# Swaps in an antibody Fv against a DUF4099 protein

The target is the DUF4099 domain-containing protein from Bacteroides faecis.

Target sequence: MNTVRFELIELPYPTLARFGLTQEMIEDLPMRVLDEICDGRHSPVLPVRVRDEKGELIESRSRFALVRRDDGRPDVVFYPVLESSPLERYV

Starting Fv, with heavy (HC) and light (LC) chains each numbered sequentially: VH: QVQLVETGGGLVQPGGSLRLSCEASEITISKSIMTWVRQAPGKGLEWVSLIFRNGMTLLSDSLKGRFTVSRDNSKNTMNLEMNSLRAGDTAVYYCARPQSFKSSYIGVWGQGTTVTVSS VL: AIQLTQSPSSLSASVGDRVTITCQATHDIGGYLNWYQQKPGKAPKLLIYDASKLHTGVPSRFSGSGFGTTFTFTISSLQPEDIATYFCHQALSLDSIFGPGTKVEIK

Predicted structure:
Amino acid sequence: MNTVRFELIELPYPTLARFGLTQEMIEDLPMRVLDEICDGRHSPVLPVRVRDEKGELIESRSRFALVRRDDGRPDVVFYPVLESSPLERYV
Amino acid sequence: QVQLVETGGGLVQPGGSLRLSCEASEITISKSIMTWVRQAPGKGLEWVSLIFRNGMTLLSDSLKGRFTVSRDNSKNTMNLEMNSLRAGDTAVYYCARPQSFKSSYIGVWGQGTTVTVSS
Amino acid sequence: AIQLTQSPSSLSASVGDRVTITCQATHDIGGYLNWYQQKPGKAPKLLIYDASKLHTGVPSRFSGSGFGTTFTFTISSLQPEDIATYFCHQALSLDSIFGPGTKVEIK
């Protein structure tokens, strides 16, 4: 449970965009989903883009949550959704 | 006037494949969230997939691994690749444009294309 | 996941009758519920959005109300052209969830 609320304008859009979660896409989410994200709760499962070991862009699935750094800046933690692998347990 | 037209439906045997296309007129498909929705005979509507404006996609969990959605911006089309088809995939397939998730309604629907999977 | 139910599953009424259909959601969805009309062989048509707002060009005999988990759709005076199946629709989640539909016929 997170007691620190985020304002939509302060979201770390550059970091999110590196994973394919553009500001346009985030702003398109349902208002109730945005409200939960801004309360620090987990996002729904979203498509993300990540680079593999060879630098190739691959599509994956993940949730995220907003957190505060020690200096108060907003940051993001990702919770990948993986099939049949050890990492699937993070969901 | 805005129109969505689905093509590619037909009769197919179980295990077969089909590719559906949705062609848009009077709108630019890449500037909208787009969705596929299906309706089995005598049944309700079932969400299949969506494609975000940035090109990323989601599919219904039950269809992941068998279906793929894509968009060809140069042809102003959205496509649904359907593989390993089953009798339960028999339905009319609609492409549709939601206004946005914020407005929470689907304002533009195609006429549908029928997929029949018979044993 | 959020599920929607509708009641009744079908009904018959006379021209001029008031018709009421109920949609129930398993989770609180606020006011994010829409109603569609679907005539045989045709695609759905939006009638009501955000529980109670009438879509452009839709006759005023159609109305909706509700909030949270229980929603109603009303045709104040049934007309012959209103023979159709009516669906509720929740688009709060990324996967659009539809009700099973209510078939409306004329006696």

All structures and binding outcomes here are computed predictions, not measurements.

## HC CDR-H1 and CDR-H2

The first mutant is HC I33D, in CDR-H1, where Ile33 grazes target Asp28. It comes out far behind the starting design in the prediction, and no reliable pose emerges. Placing one carboxylate beside another probably causes repulsion. The start remains the template, the best design so far and the basis for each new mutant.

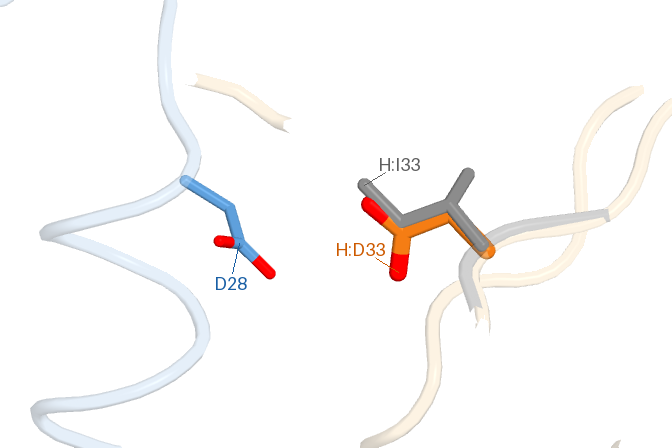
HC I33D is overlaid on the earlier pose near target Asp28, with the old side chain gray, the new one orange and the target blue. Each close-up shows one of several predicted models, with close polar atoms joined by dashes; some don't hold up in repeat predictions, and the text doesn't count them.

HC T57S changes a CDR-H2 threonine that brushes target Pro47 and Glu59. The prediction puts it about level with the template, which stays. Serine keeps only the faint Pro47 contact, suggesting that the threonine methyl contributes little.

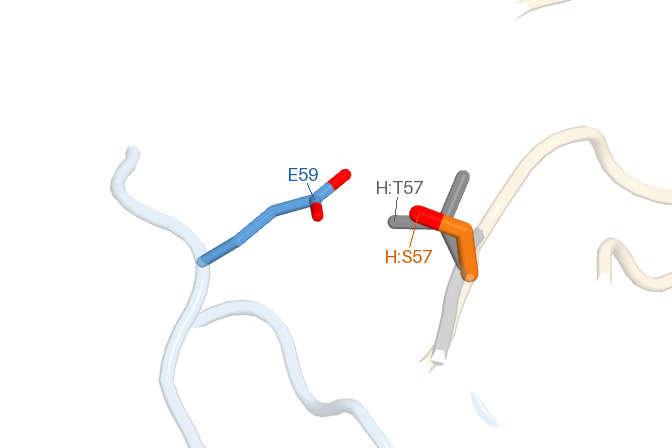
HC T57S is shown with target Glu59.

HC I33L returns to the isoleucine at the edge of target Asp28. The result is a near tie, and the swap is not kept. Leucine makes the same light contact, while HC Arg53 gains a hydrogen bond to the backbone of target Glu24. Either aliphatic shape seems acceptable here.

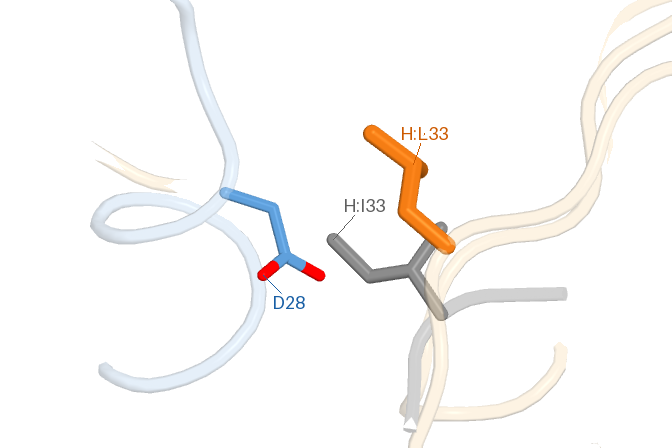
HC I33L is shown with target Asp28.

HC M56D replaces a CDR-H2 methionine lying against target Gly20, Pro47, Val48 and Arg49. This mutant falls far behind in the prediction and cannot be placed with confidence. Despite the nearby arginine, a short, charged side chain probably cannot cover the surface that methionine does.

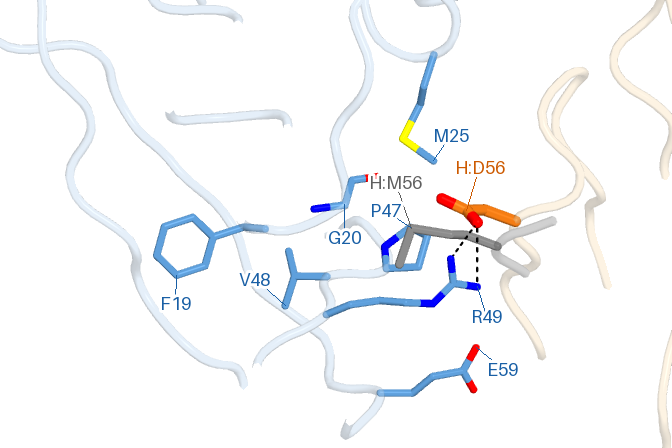
HC M56D is shown among target Gly20, Pro47, Val48 and Arg49.

HC F52E removes a CDR-H2 ring that rests on target Met25 and Pro47. The template comes out far ahead. The mutant has no dependable pose, plausibly because glutamate is costly to bury against these nonpolar residues.

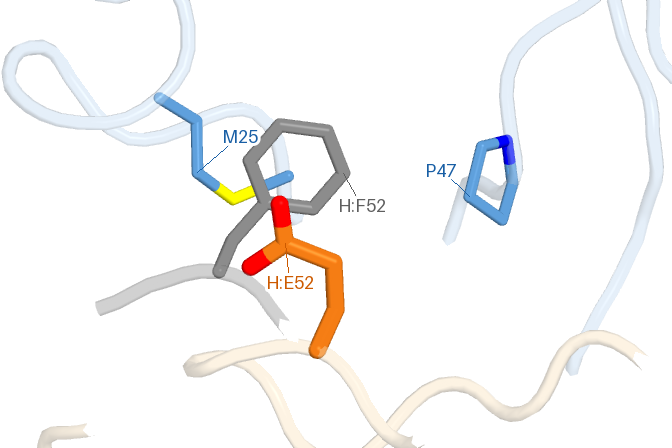
HC F52E is shown with target Met25 and Pro47.

HC M56Q revisits the methionine spanning target Gly20 and Pro47 to Arg49. It comes out behind in the prediction. Glutamine still lies against Pro47 and Arg49 and hydrogen-bonds to the Pro47 backbone, but loses Gly20 and Val48. Its length likely preserves part of the fit, while its polar tip substitutes poorly for the thioether.

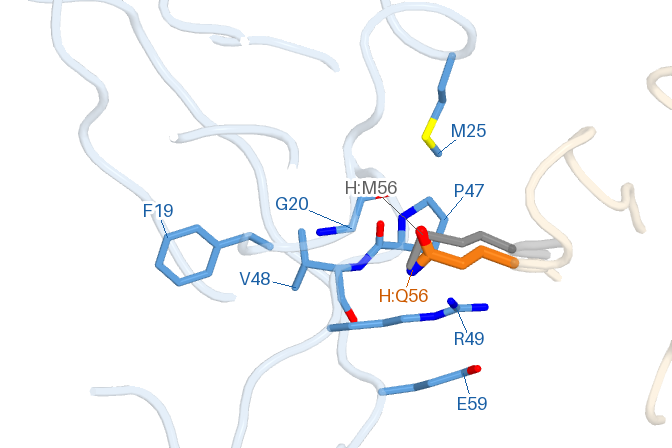
HC M56Q is shown among target Gly20, Pro47, Val48 and Arg49.

## LC CDR-L1 and HC CDR-H2

LC D28Y alters a CDR-L1 aspartate that forms a salt bridge with target Arg32. The prediction places it behind the template. Tyrosine only skims Arg32, and HC Lys64 picks up a contact with target Glu83. The lost charge pairing is the likely cost.

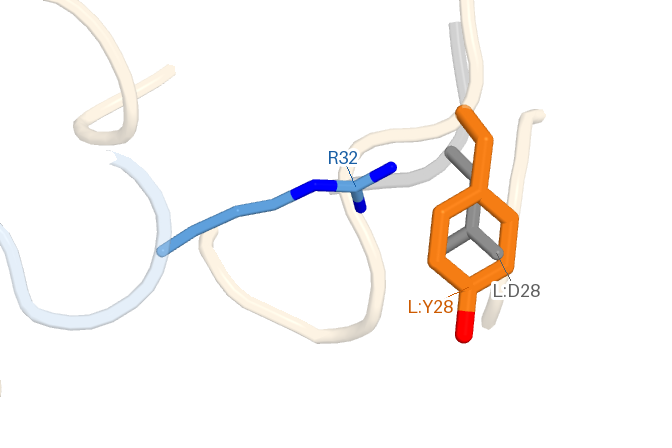
LC D28Y is shown with target Arg32.

HC R53Y replaces the CDR-H2 arginine that leans on target Glu24 and forms salt bridges with it and target Asp28. The mutant trails by a wide margin, with no trustworthy pose. A neutral ring presumably cannot complement this acidic patch.

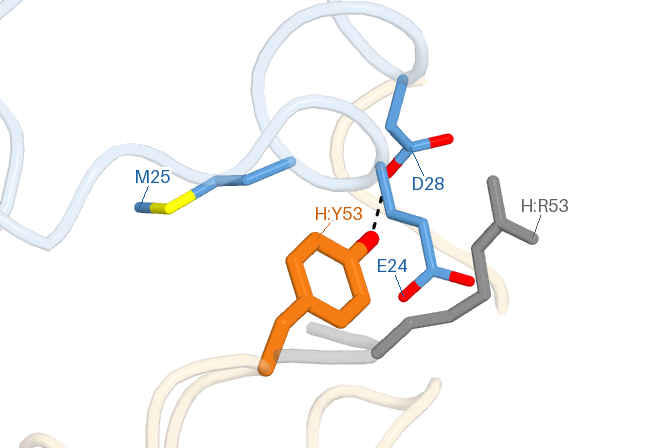
HC R53Y is shown with target Glu24, Met25 and Asp28.

Next door, HC N54L changes an asparagine that hydrogen-bonds to the backbone of target Gly20. It lands far behind in the prediction, and its placement is uncertain. Leucine is similar in size but has no side-chain donor, which may explain the loss.

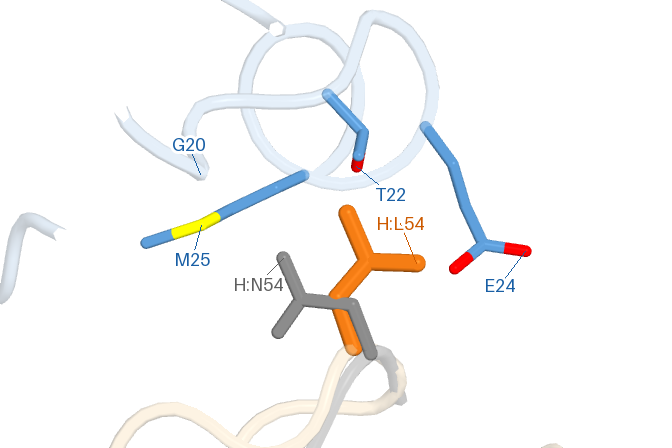
HC N54L is overlaid on the earlier pose beside target Gly20, Thr22, Glu24 and Met25.

HC M56V puts valine in place of the methionine covering target Gly20 and Pro47 to Arg49. Predicted binding drops far behind the template's, and no convincing pose is found. Hydrophobicity alone seems insufficient, since a short, branched side chain lacks methionine's reach.

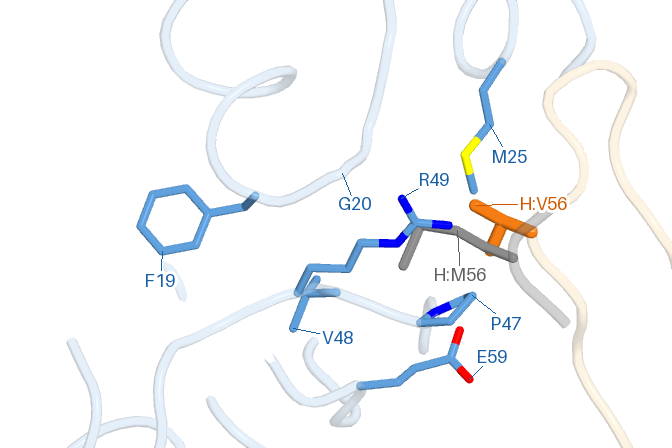
HC M56V is shown among target Gly20, Pro47, Val48 and Arg49.

## HC CDR-H3 and CDR-H2

HC S100T adds a methyl to a CDR-H3 serine that has no consistent target contact. It comes out ahead in the prediction and becomes the template. Thr100 sits against target Asp28 and hydrogen-bonds to its backbone. Neighboring HC Phe101 gains a backbone-to-backbone hydrogen bond with target Met31 and packing against Met31 and Leu34, while LC Leu94 loses target Pro44. The beta-branched threonine may steady the loop in a shape that fits this helix.

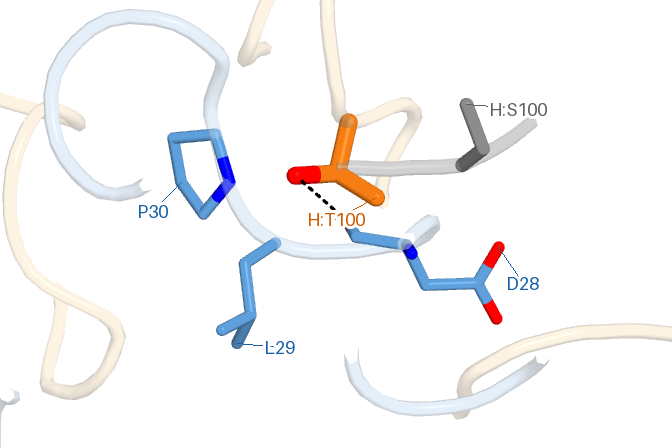
HC S100T is shown with target Asp28, Leu29 and Pro30.

With HC Thr100 carried forward, HC R53F replaces the arginine paired with target Glu24 and Asp28. The prediction leaves it far behind, without a credible pose. Both aromatic swaps fare alike, pointing to a need for positive charge.

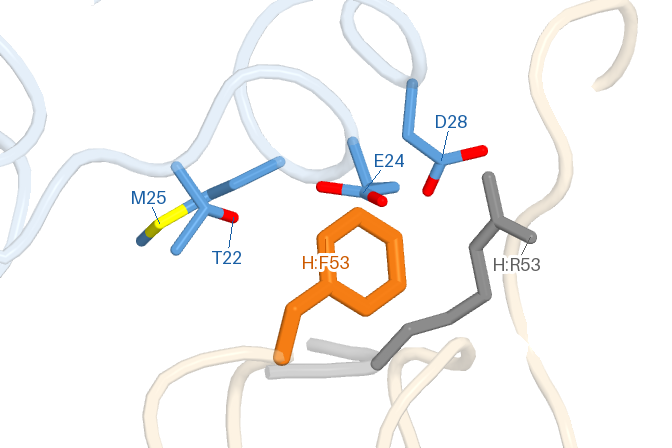
HC R53F is shown with target Thr22, Glu24, Met25 and Asp28.

HC M56N changes the methionine that, in this template, contacts target Met25, Pro47, Val48 and Arg49. It comes out far behind. Asparagine keeps Met25 and Pro47 and hydrogen-bonds to target Arg49 and the Gly20 backbone, but loses Val48, and HC Phe101 lets go of target Met31. The new polar bonds apparently do not repay the lost packing.

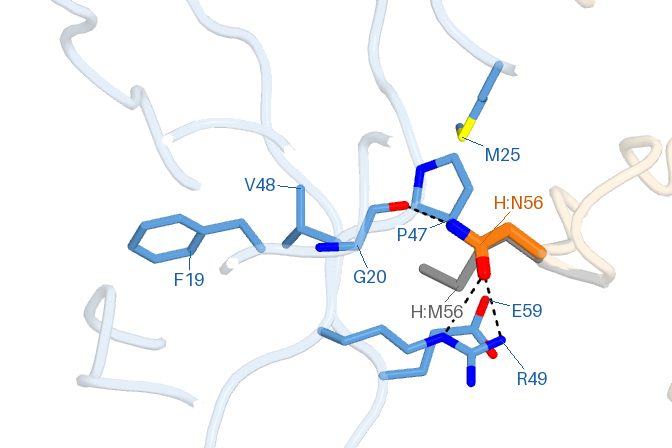
HC M56N is shown among target Gly20, Met25, Pro47, Val48 and Arg49.

HC N54V removes an amide that now hydrogen-bonds to target Thr22 and the Gly20 backbone while touching Met25. The template stays far ahead in the prediction. Valine settles against target Glu24 and Met25, and HC Arg53 adds packing with target Asp28, but the amide's bonds are gone. As with leucine, nonpolar contact seems a poor substitute.

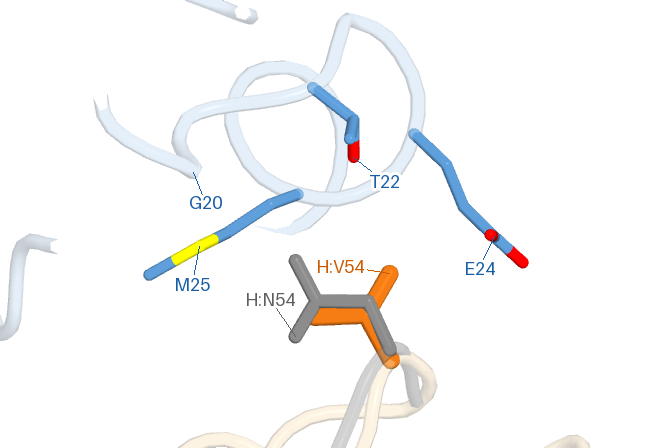
HC N54V is shown with target Gly20, Thr22, Glu24 and Met25.

HC L58I reshapes a CDR-H2 leucine resting on target Leu46 and Pro47. This mutant comes out behind. Isoleucine retains only Pro47, HC Thr100 loses its packing with target Asp28, and HC Phe101 loses target Met31. Branching nearer the backbone may shift how the whole heavy chain sits.

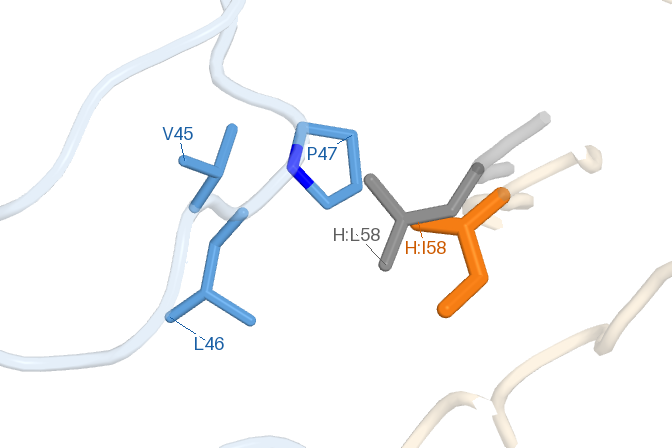
HC L58I is shown with target Val45, Leu46 and Pro47.

HC M56D recurs on this template, where the methionine meets target Met25 and Pro47 to Arg49. Again it falls far behind in the prediction, with no reliable pose. The added CDR-H3 contacts apparently cannot make up for a short acid here.

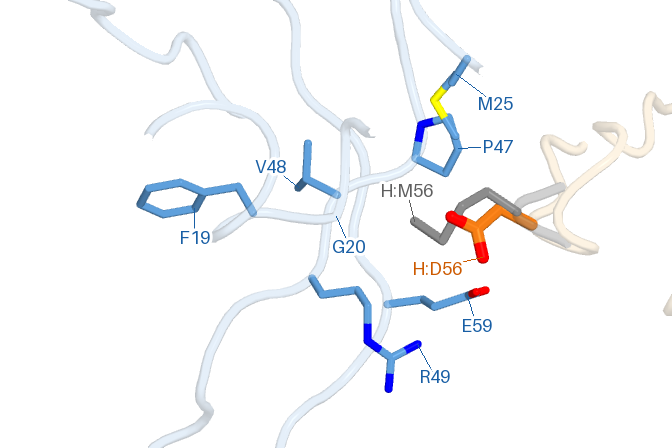
HC M56D is shown among target Met25, Pro47, Val48 and Arg49.

## LC CDR-L3 and HC CDR-H2

LC A91L enlarges a CDR-L3 alanine that just reaches target Pro30. The prediction puts it ahead, and it becomes the template. Leucine still only grazes Pro30, and HC Thr100 loses its packing with target Asp28, so the contacts do not explain the gain.

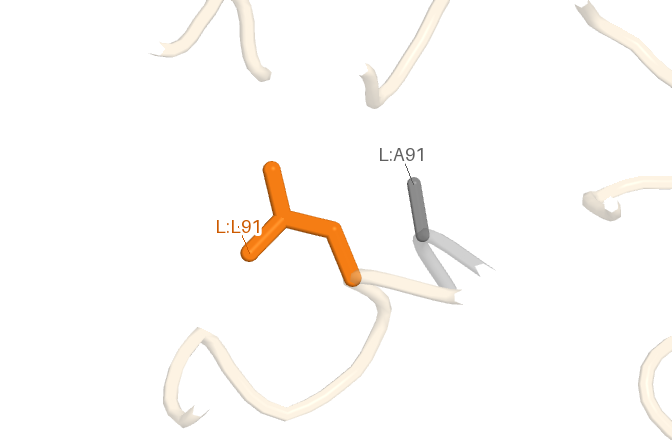
LC A91L is shown with no target residue near enough to draw.

HC T57S is tried on this template, where the threonine lightly touches target Pro47 and Glu59. It comes out about even and is not kept. Serine preserves both faint contacts, and HC Leu58 gains one with target Arg61. The methyl again appears dispensable.

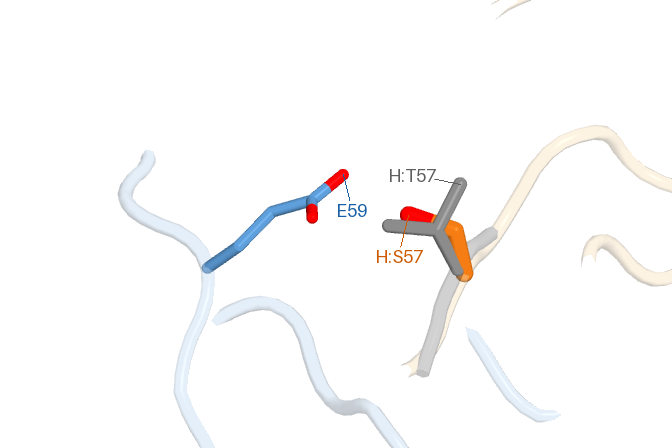
HC T57S is shown beside target Glu59.

## The whole interface

The best design is HC S100T + LC A91L. It comes out far ahead of the start in the prediction, with a confidently modelled interface.

Final sequence: VH: QVQLVETGGGLVQPGGSLRLSCEASEITISKSIMTWVRQAPGKGLEWVSLIFRNGMTLLSDSLKGRFTVSRDNSKNTMNLEMNSLRAGDTAVYYCARPQTFKSSYIGVWGQGTTVTVSS VL: AIQLTQSPSSLSASVGDRVTITCQATHDIGGYLNWYQQKPGKAPKLLIYDASKLHTGVPSRFSGSGFGTTFTFTISSLQPEDIATYFCHQLLSLDSIFGPGTKVEIK

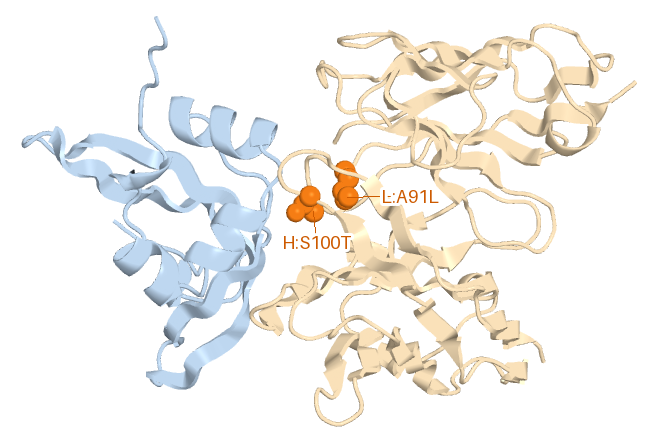
The final complex shows the target in pale blue and the binder in pale orange, with the HC S100T and LC A91L side chains as orange spheres.

The predictions favor a binder anchored by CDR-H2. Around target Met25 and the Leu46 to Arg49 strand, they prefer the ring of HC Phe52, the long, flexible HC Met56, and leucine over isoleucine at HC 58. Acidic target Glu24 and Asp28 call for positive HC Arg53, while target Gly20 and Thr22 suit the amide of HC Asn54.

Along target Asp28 to Leu34, the favored arrangement has HC Thr100 and HC Phe101 bonding to the backbone, with the phenylalanine against target Met31 and Leu34. LC Asp28, Tyr32 and Leu92 meet target Arg32, the aspartate through a backbone hydrogen bond in the final model. Leucine is preferred to alanine at LC 91 for unclear reasons, and HC 33 and 57 tolerate the conservative swaps tried.

The predictions disfavor acids at HC 33, 52 and 56, shorter or more polar replacements for HC Met56, aromatics in place of HC Arg53 or LC Asp28, and aliphatic side chains at HC 54.